Q: Which surface of the DUF6985 domain-containing protein from Paenibacillus does this minibinder cover?

Target: MTKQILDLTLDEFGYKGMINLPVWNEFTSNSDDVYEVNFGGDINSPLLSELRDTYDFIVSNQEEIKNVILQELFEEYSGFQAKYCDDEDDEFMPDLTCVNDLKPLISLARVHILDVIKDGIAYIGFEFDCSWDEEHGFGVMLFKNEVVAMGGSDSSFLSWIANDHLNESSDSN

Starting binder: GREELEKERAKLKELYYFLRFRHSSTLKKIAANPSEKLEKIKESIEFEMEGTLEEIAEVEEMIARA

Structure prediction before any mutation:
Amino acid sequence: MTKQILDLTLDEFGYKGMINLPVWNEFTSNSDDVYEVNFGGDINSPLLSELRDTYDFIVSNQEEIKNVILQELFEEYSGFQAKYCDDEDDEFMPDLTCVNDLKPLISLARVHILDVIKDGIAYIGFEFDCSWDEEHGFGVMLFKNEVVAMGGSDSSFLSWIANDHLNESSDSN
Amino acid sequence: GREELEKERAKLKELYYFLRFRHSSTLKKIAANPSEKLEKIKESIEFEMEGTLEEIAEVEEMIARA
Repeated sequence: MTKQILDLTLDEFGYKGMINLPVWNEFTSNSDDVYEVNFGGDINSPLLSELRDTYDFIVSNQEEIKNVILQELFEEYSGFQAKYCDDEDDEFMPDLTCVNDLKPLISLARVHILDVIKDGIAYIGFEFDCSWDEEHGFGVMLFKNEVVAMGGSDSSFLSWIANDHLNESSDSN
Repeated sequence: GREELEKERAKLKELYYFLRFRHSSTLKKIAANPSEKLEKIKESIEFEMEGTLEEIAEVEEMIARA
């Protein structure tokens, strides 16, 4: 029997709760062990079991998820530098030598669990504050431990990004 | 076609909801620790919200003519 995931609240933006992700404590400026989590879907309907299962997946796999996000950002970092900086001496985007150099540059703000489902699991968004774009932030869309998209904070939320990934998987097969 | 326009409207409405989410979060940050930087962020979000509403209105006009 599925129980309420956490002490959820409901507002015009949907169900909200807290999620325990201590692996991110070193990659945030003001973190403790818990972060905000936002659930997609119809606010007039019960929370889908797939979204609860995705919540449990995130908690159980948080180390691997963190590692794939950081590795992907590290690999794409020079592209972000080219987009946001005119010179390489920018204090907001210093050159990196390793993944750990990302620690002072990003801060996990919240997690989104979308109502786009593939194989019984929802797509996931990780929303960050970041040093290079305080106005738009940084966001990552994931399916399980696969990075689907990375960009501004809206990349962690917009369901059509997840739907495009779902449809491209079908088309490729 | 009409189906493509309806999909575009849905995308823009979702973007608008996300901007409202960010706007609300920014207002809370300003209330806790006011700063000129946070005010600029708020103004940027408000500008994007206005632009998104204009795009929604344009798409809705196209749907009405389809």

A: The binder's first helix lies across a hydrophobic stretch of the target, including Phe13, Phe157, Leu158 and Trp160, bordered by charged residues such as Arg110 and Asp154. Its second helix meets the target loop carrying Glu134, Glu135 and His136. All structures and outcomes here are computed predictions, not measurements.

Q: The starting binder is the working design, which each variant must beat to take its place. What does F18G+K29Y do?

A: It scores below the working design. Binder Phe18 packs against target Glu127, Ser153, Asp154 and Phe157, whereas glycine only grazes Phe157. Binder position 29 trades a salt bridge with target Asp129 for a hydrogen bond and packing. Either the lost ring or the lost charge could be responsible.

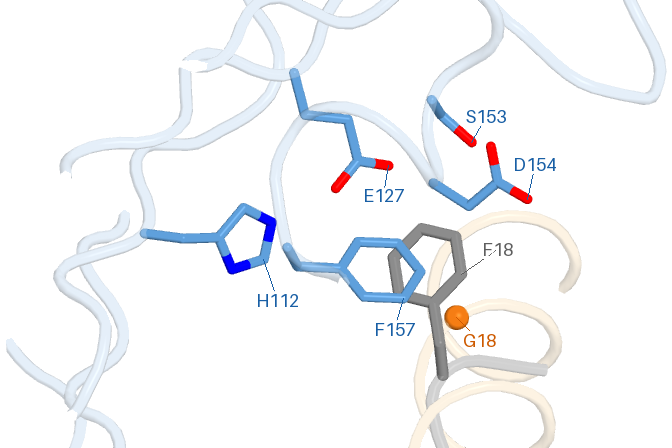
F18G beside target Glu127, Ser153, Asp154 and Phe157, with the old side chain gray, the new one orange and target residues blue. These views use one predicted model apiece and draw its polar contacts as dashes; the description keeps to bonds found in a majority of the models.

Q: What about E14F+I41R?

A: The pair is predicted to be strongly deleterious, and no reliable binding arrangement emerges. Binder Glu14 normally hydrogen-bonds to target Ser159, including its backbone, which a phenylalanine side chain cannot do. Binder Ile41 normally rests against target Glu134 and Glu135. Without a trustworthy structure, the cause is uncertain.

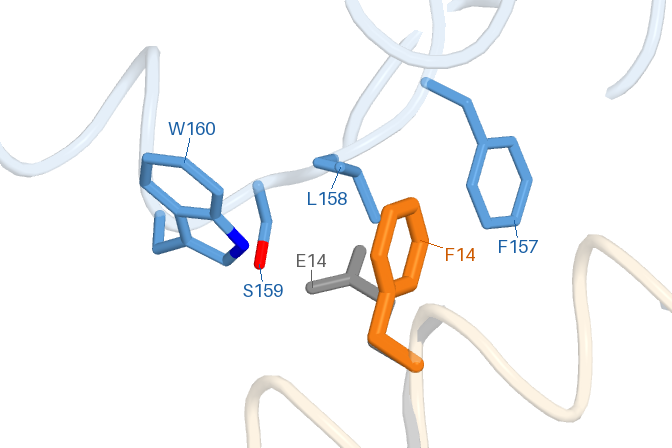
E14F, laid onto the earlier pose, near target Phe157, Leu158, Ser159 and Trp160.

Q: And E14L+F21K?

A: This scores far below the working design, also without a dependable pose. Leucine lacks the hydrogen-bonding group of binder Glu14. Binder Phe21 sits against target Phe13, Arg110 and His112, so lysine would replace an aromatic ring with a positive charge near an arginine. Both are plausible liabilities.

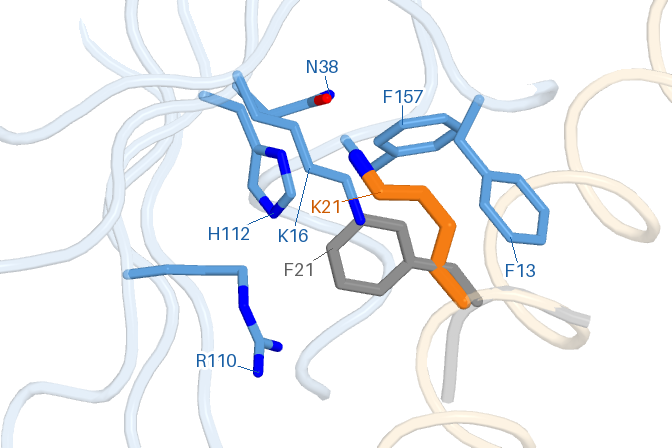
F21K, laid onto the earlier pose, near target Phe13, Arg110 and His112.

Q: How does E14D+L15Y fare?

A: It is predicted to be neutral and is not kept. The shorter binder Asp14 retains the bond to the backbone of target Ser159 but loses the other bond to that residue and some packing. Binder Tyr15 packs against target Asp154 and Leu158, which leucine hardly reaches. A gain may be offsetting a loss.

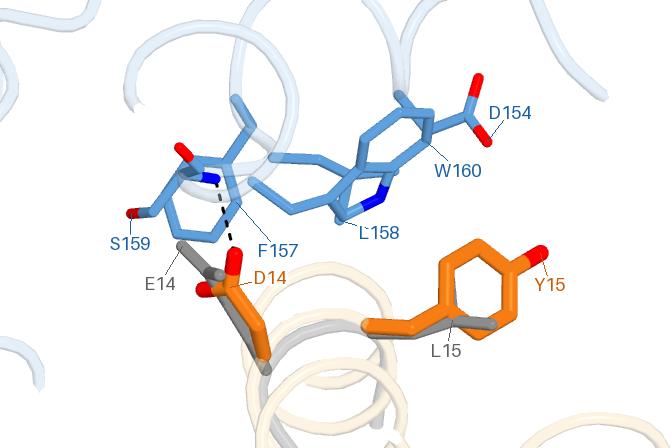
E14D+L15Y with target Asp154, Leu158 and Ser159.

Q: What happens with L15Y+F47M?

A: The combination is predicted to stabilize the complex and becomes the working design. The larger ring of binder Tyr15 reaches target Asp154, and binder Phe21 adds contact with target Asn38. Binder position 47, in the second helix, has no consistent target contact as either residue. Tyrosine is the more visible explanation, but an indirect effect of methionine remains possible.

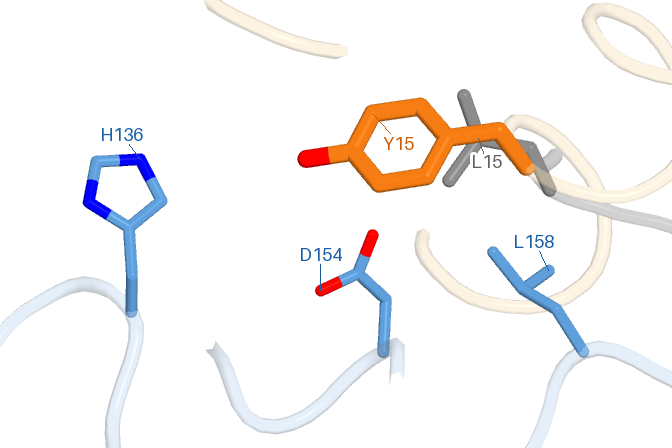
L15Y near target His136, Asp154 and Leu158.

Q: From there, what does E14D+F18G do?

A: It is predicted to be deleterious. Binder Asp14 bonds to the backbone of target Ser159 and Trp160, but glycine at binder position 18 gives up the packing on target Ser153, Asp154 and Phe157. Binder Tyr15 and Tyr17 lose contacts too, suggesting that the helix sits differently.

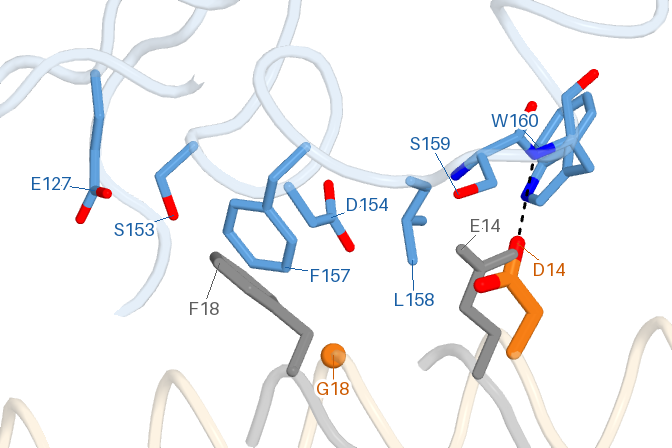
E14D+F18G with target Ser153, Asp154, Phe157, Ser159 and Trp160.

Q: And E14L+F18L?

A: This variant scores below the working design. Binder Leu18 touches the same target residues as phenylalanine. Binder Leu14 packs on target Phe157 and Trp160 but forfeits the hydrogen bonds to Ser159. Hydrophobic contact seems a poor substitute for those bonds, though the smaller residue at 18 may also matter.

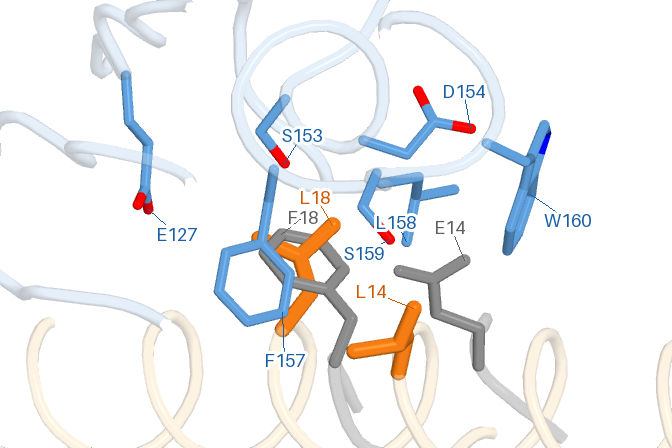
E14L+F18L with target Ser153, Asp154, Phe157, Ser159 and Trp160.

Q: What is the effect of K11R+E14S?

A: It is predicted to destabilize the complex. Binder Arg11 lies against target Trp160 just as lysine does. Binder Ser14 only brushes target residues 157 to 159 and makes none of glutamate's hydrogen bonds. Serine is polar but probably too short.

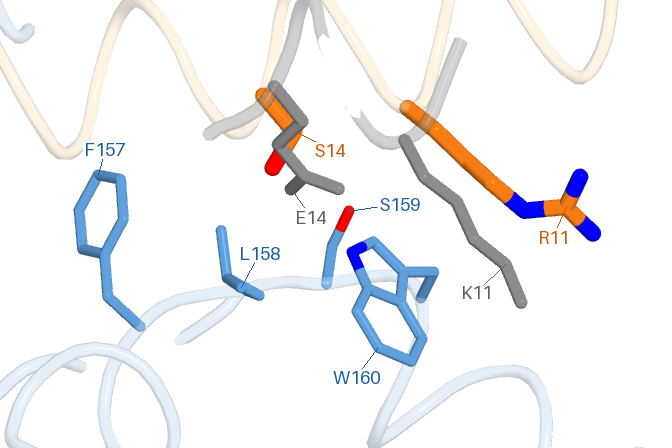
K11R+E14S near target Phe157, Leu158, Ser159 and Trp160.

Q: How about Y17L+P34G?

A: The pair scores below the working design. Binder Leu17 keeps tyrosine's contacts with target Phe13 and Phe157, and binder position 34, in a loop, stays clear of the target. The contacts do not explain the result, although swapping proline for glycine could loosen the loop.

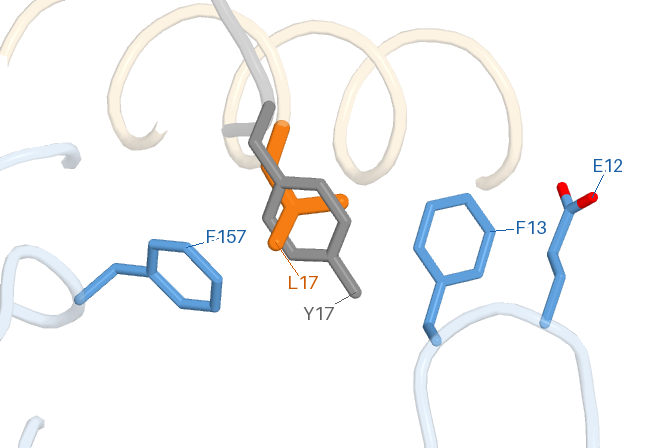
Y17L near target Glu12, Phe13 and Phe157.

Q: What does Y17A+R22K give?

A: It scores about level, so the working design stays. Binder Ala17 loses nearly all of tyrosine's packing on target Phe13 and Phe157. Binder position 22 exchanges a hydrogen bond to the backbone of target Glu135 for a salt bridge with Glu127. Either the ring is dispensable or the bridge compensates.

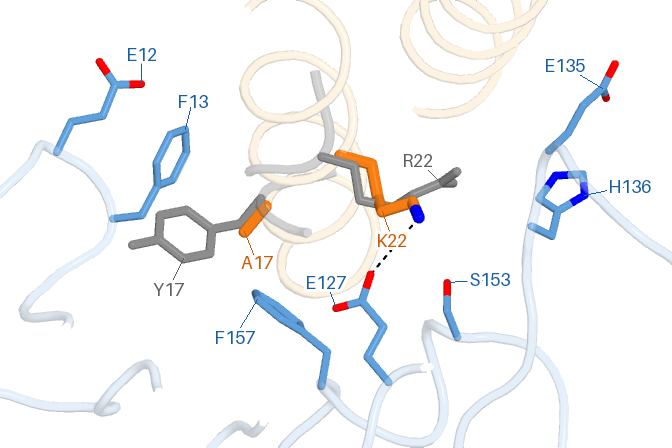
Y17A+R22K with target Phe13, Glu127, Glu135 and Phe157.

Q: And K7Y+K40R?

A: It is predicted to be beneficial and is carried forward. Neither binder lysine has a lasting target contact, whereas Tyr7 hydrogen-bonds to target Asp164 and Arg40 forms a salt bridge with target Glu134. Binder Glu14 also gains a bond to the backbone of target Trp160. Both replacements engage acidic residues, and their shares cannot be separated.

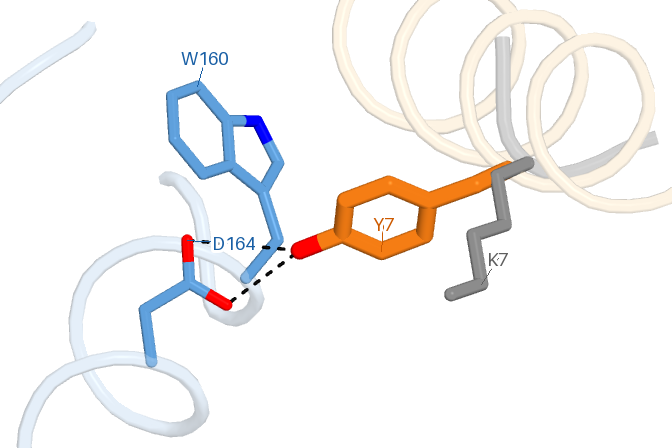
K7Y beside target Trp160 and Asp164.

Q: What about F18M+I41Y?

A: This is predicted to destabilize the complex greatly, leaving no credible pose. Flexible methionine may not reproduce the flat packing of binder Phe18 on target Ser153, Asp154 and Phe157. Binder Ile41 only skims target Glu134, and a bulky tyrosine might crowd that loop. Neither explanation is established.

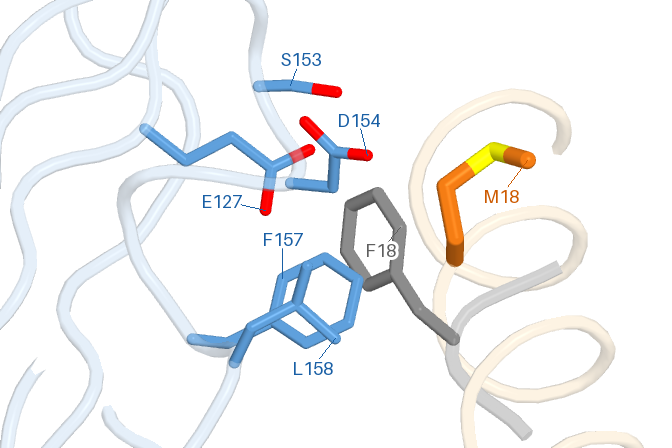
F18M near target Ser153, Asp154 and Phe157.

Q: How does Y7I+I41R compare?

A: It is predicted to be neutral and is set aside. Binder Ile7 loses the bond to target Asp164, while binder Arg41 gains a salt bridge with target Asp129 and a bond to the backbone of Glu134. These may cancel. Arginine is tolerated here, which points toward phenylalanine as the trouble in E14F+I41R.

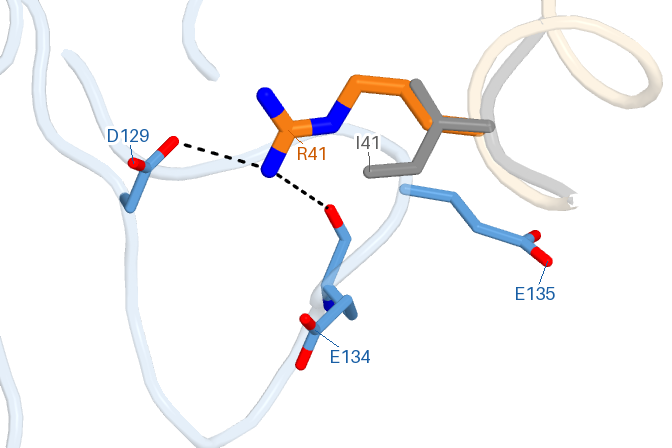
I41R with target Asp129, Glu134 and Glu135.

Q: What does R22K+S25D do?

A: It scores above the working design and replaces it. At binder position 25, serine's hydrogen bond to target Arg110 becomes a salt bridge from aspartate. Binder Lys22 leaves the backbone of target Glu135 to pair with Glu127, although it also approaches the positive Arg110. Matching opposite charges probably helps, and Asp25 may ease that repulsion.

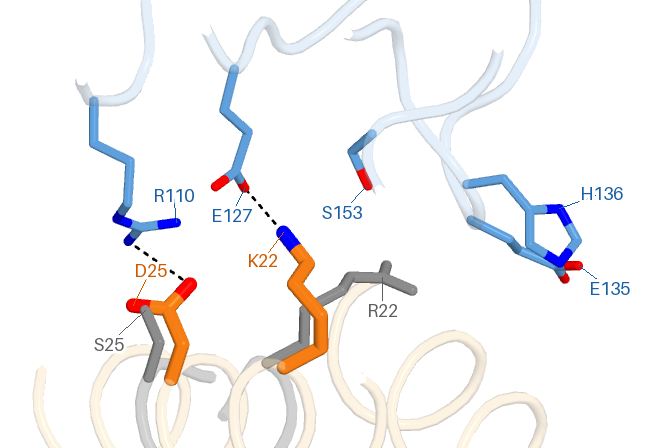
R22K+S25D with target Arg110, Glu127 and Glu135.

Q: And R20Y+F21W?

A: Together they are predicted to be deleterious. Binder Tyr20 still packs on target Phe13 but loses arginine's salt bridge with Glu12. Binder Trp21 keeps most of phenylalanine's contacts, exchanging target Asn38 for Glu127. The extra aromatic bulk apparently does not repay the lost bridge, or may itself fit less well.

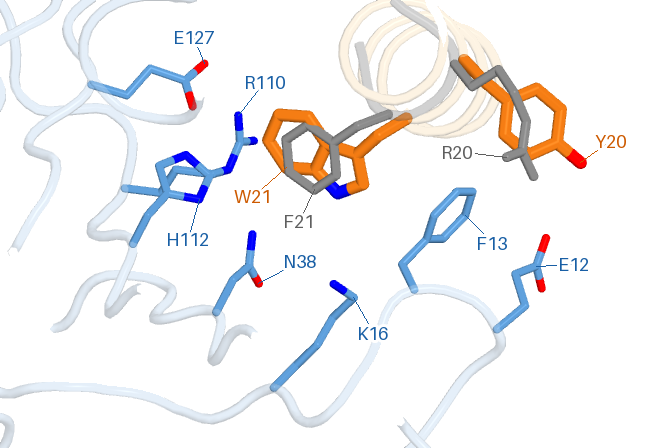
R20Y+F21W with target Glu12, Phe13, Asn38, Arg110, His112 and Glu127.

Q: What happens with E14D+Y15H?

A: It scores below the working design. Binder Asp14 keeps the backbone bonds to target Ser159 and Trp160 but loses the additional bond to Ser159. The smaller binder His15 scarcely reaches target Asp154, and binder Arg40 loses its bridge to target Glu134. Several modest losses may add up.

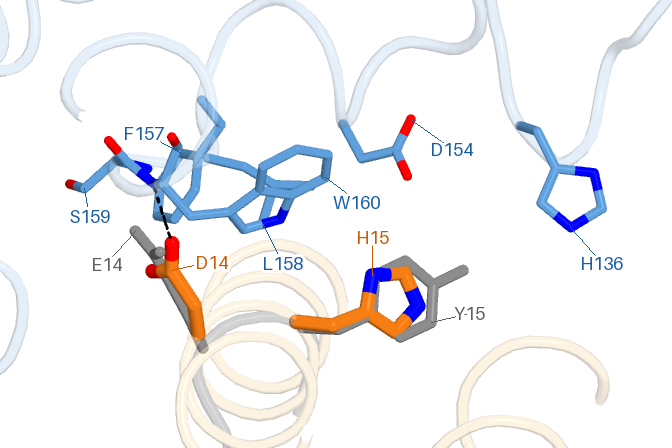
E14D+Y15H with target Asp154, Leu158, Ser159 and Trp160.

Q: Which design is best overall?

A: The one carrying K7Y+L15Y+R22K+S25D+K40R+F47M. It scores far above the starting binder, and its modelled interface is confident.

Final binder: GREELEYERAKLKEYYYFLRFKHSDTLKKIAANPSEKLERIKESIEMEMEGTLEEIAEVEEMIARA

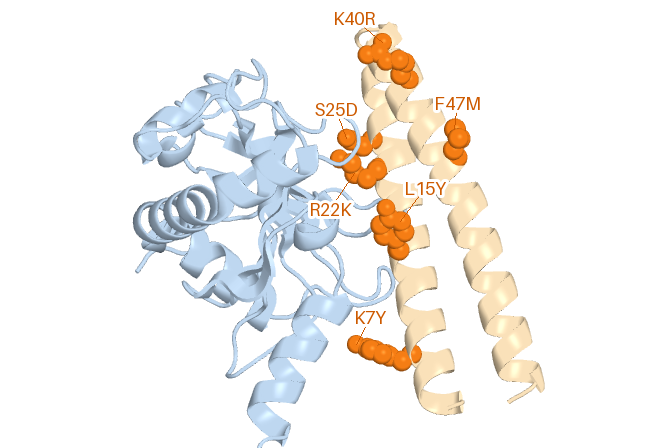
The final complex, with the target pale blue, the binder pale orange and side chains that differ from the start as orange spheres.

Q: What does this target want from a binder?

A: The predictions favor a first helix combining aromatic packing with well-placed polar groups. Binder Phe18 covers target Ser153, Asp154 and Phe157, and binder Phe21 lies against target Phe13, Arg110 and His112. Binder Glu14 has the length and acceptor atoms to bond with target Ser159 and the Trp160 backbone, while binder Tyr15 reaches target Asp154.

Around that center they favor complementary partners: binder Tyr7 for target Asp164, Arg20 for Glu12, Lys22 for Glu127, Asp25 for Arg110, and Arg40 for Glu134.

They argue against hydrophobic or very short residues at binder position 14, giving up phenylalanine at 18 or 21, and removing the positive charge at 20. Because the replacements come in pairs, each of these preferences is an inference.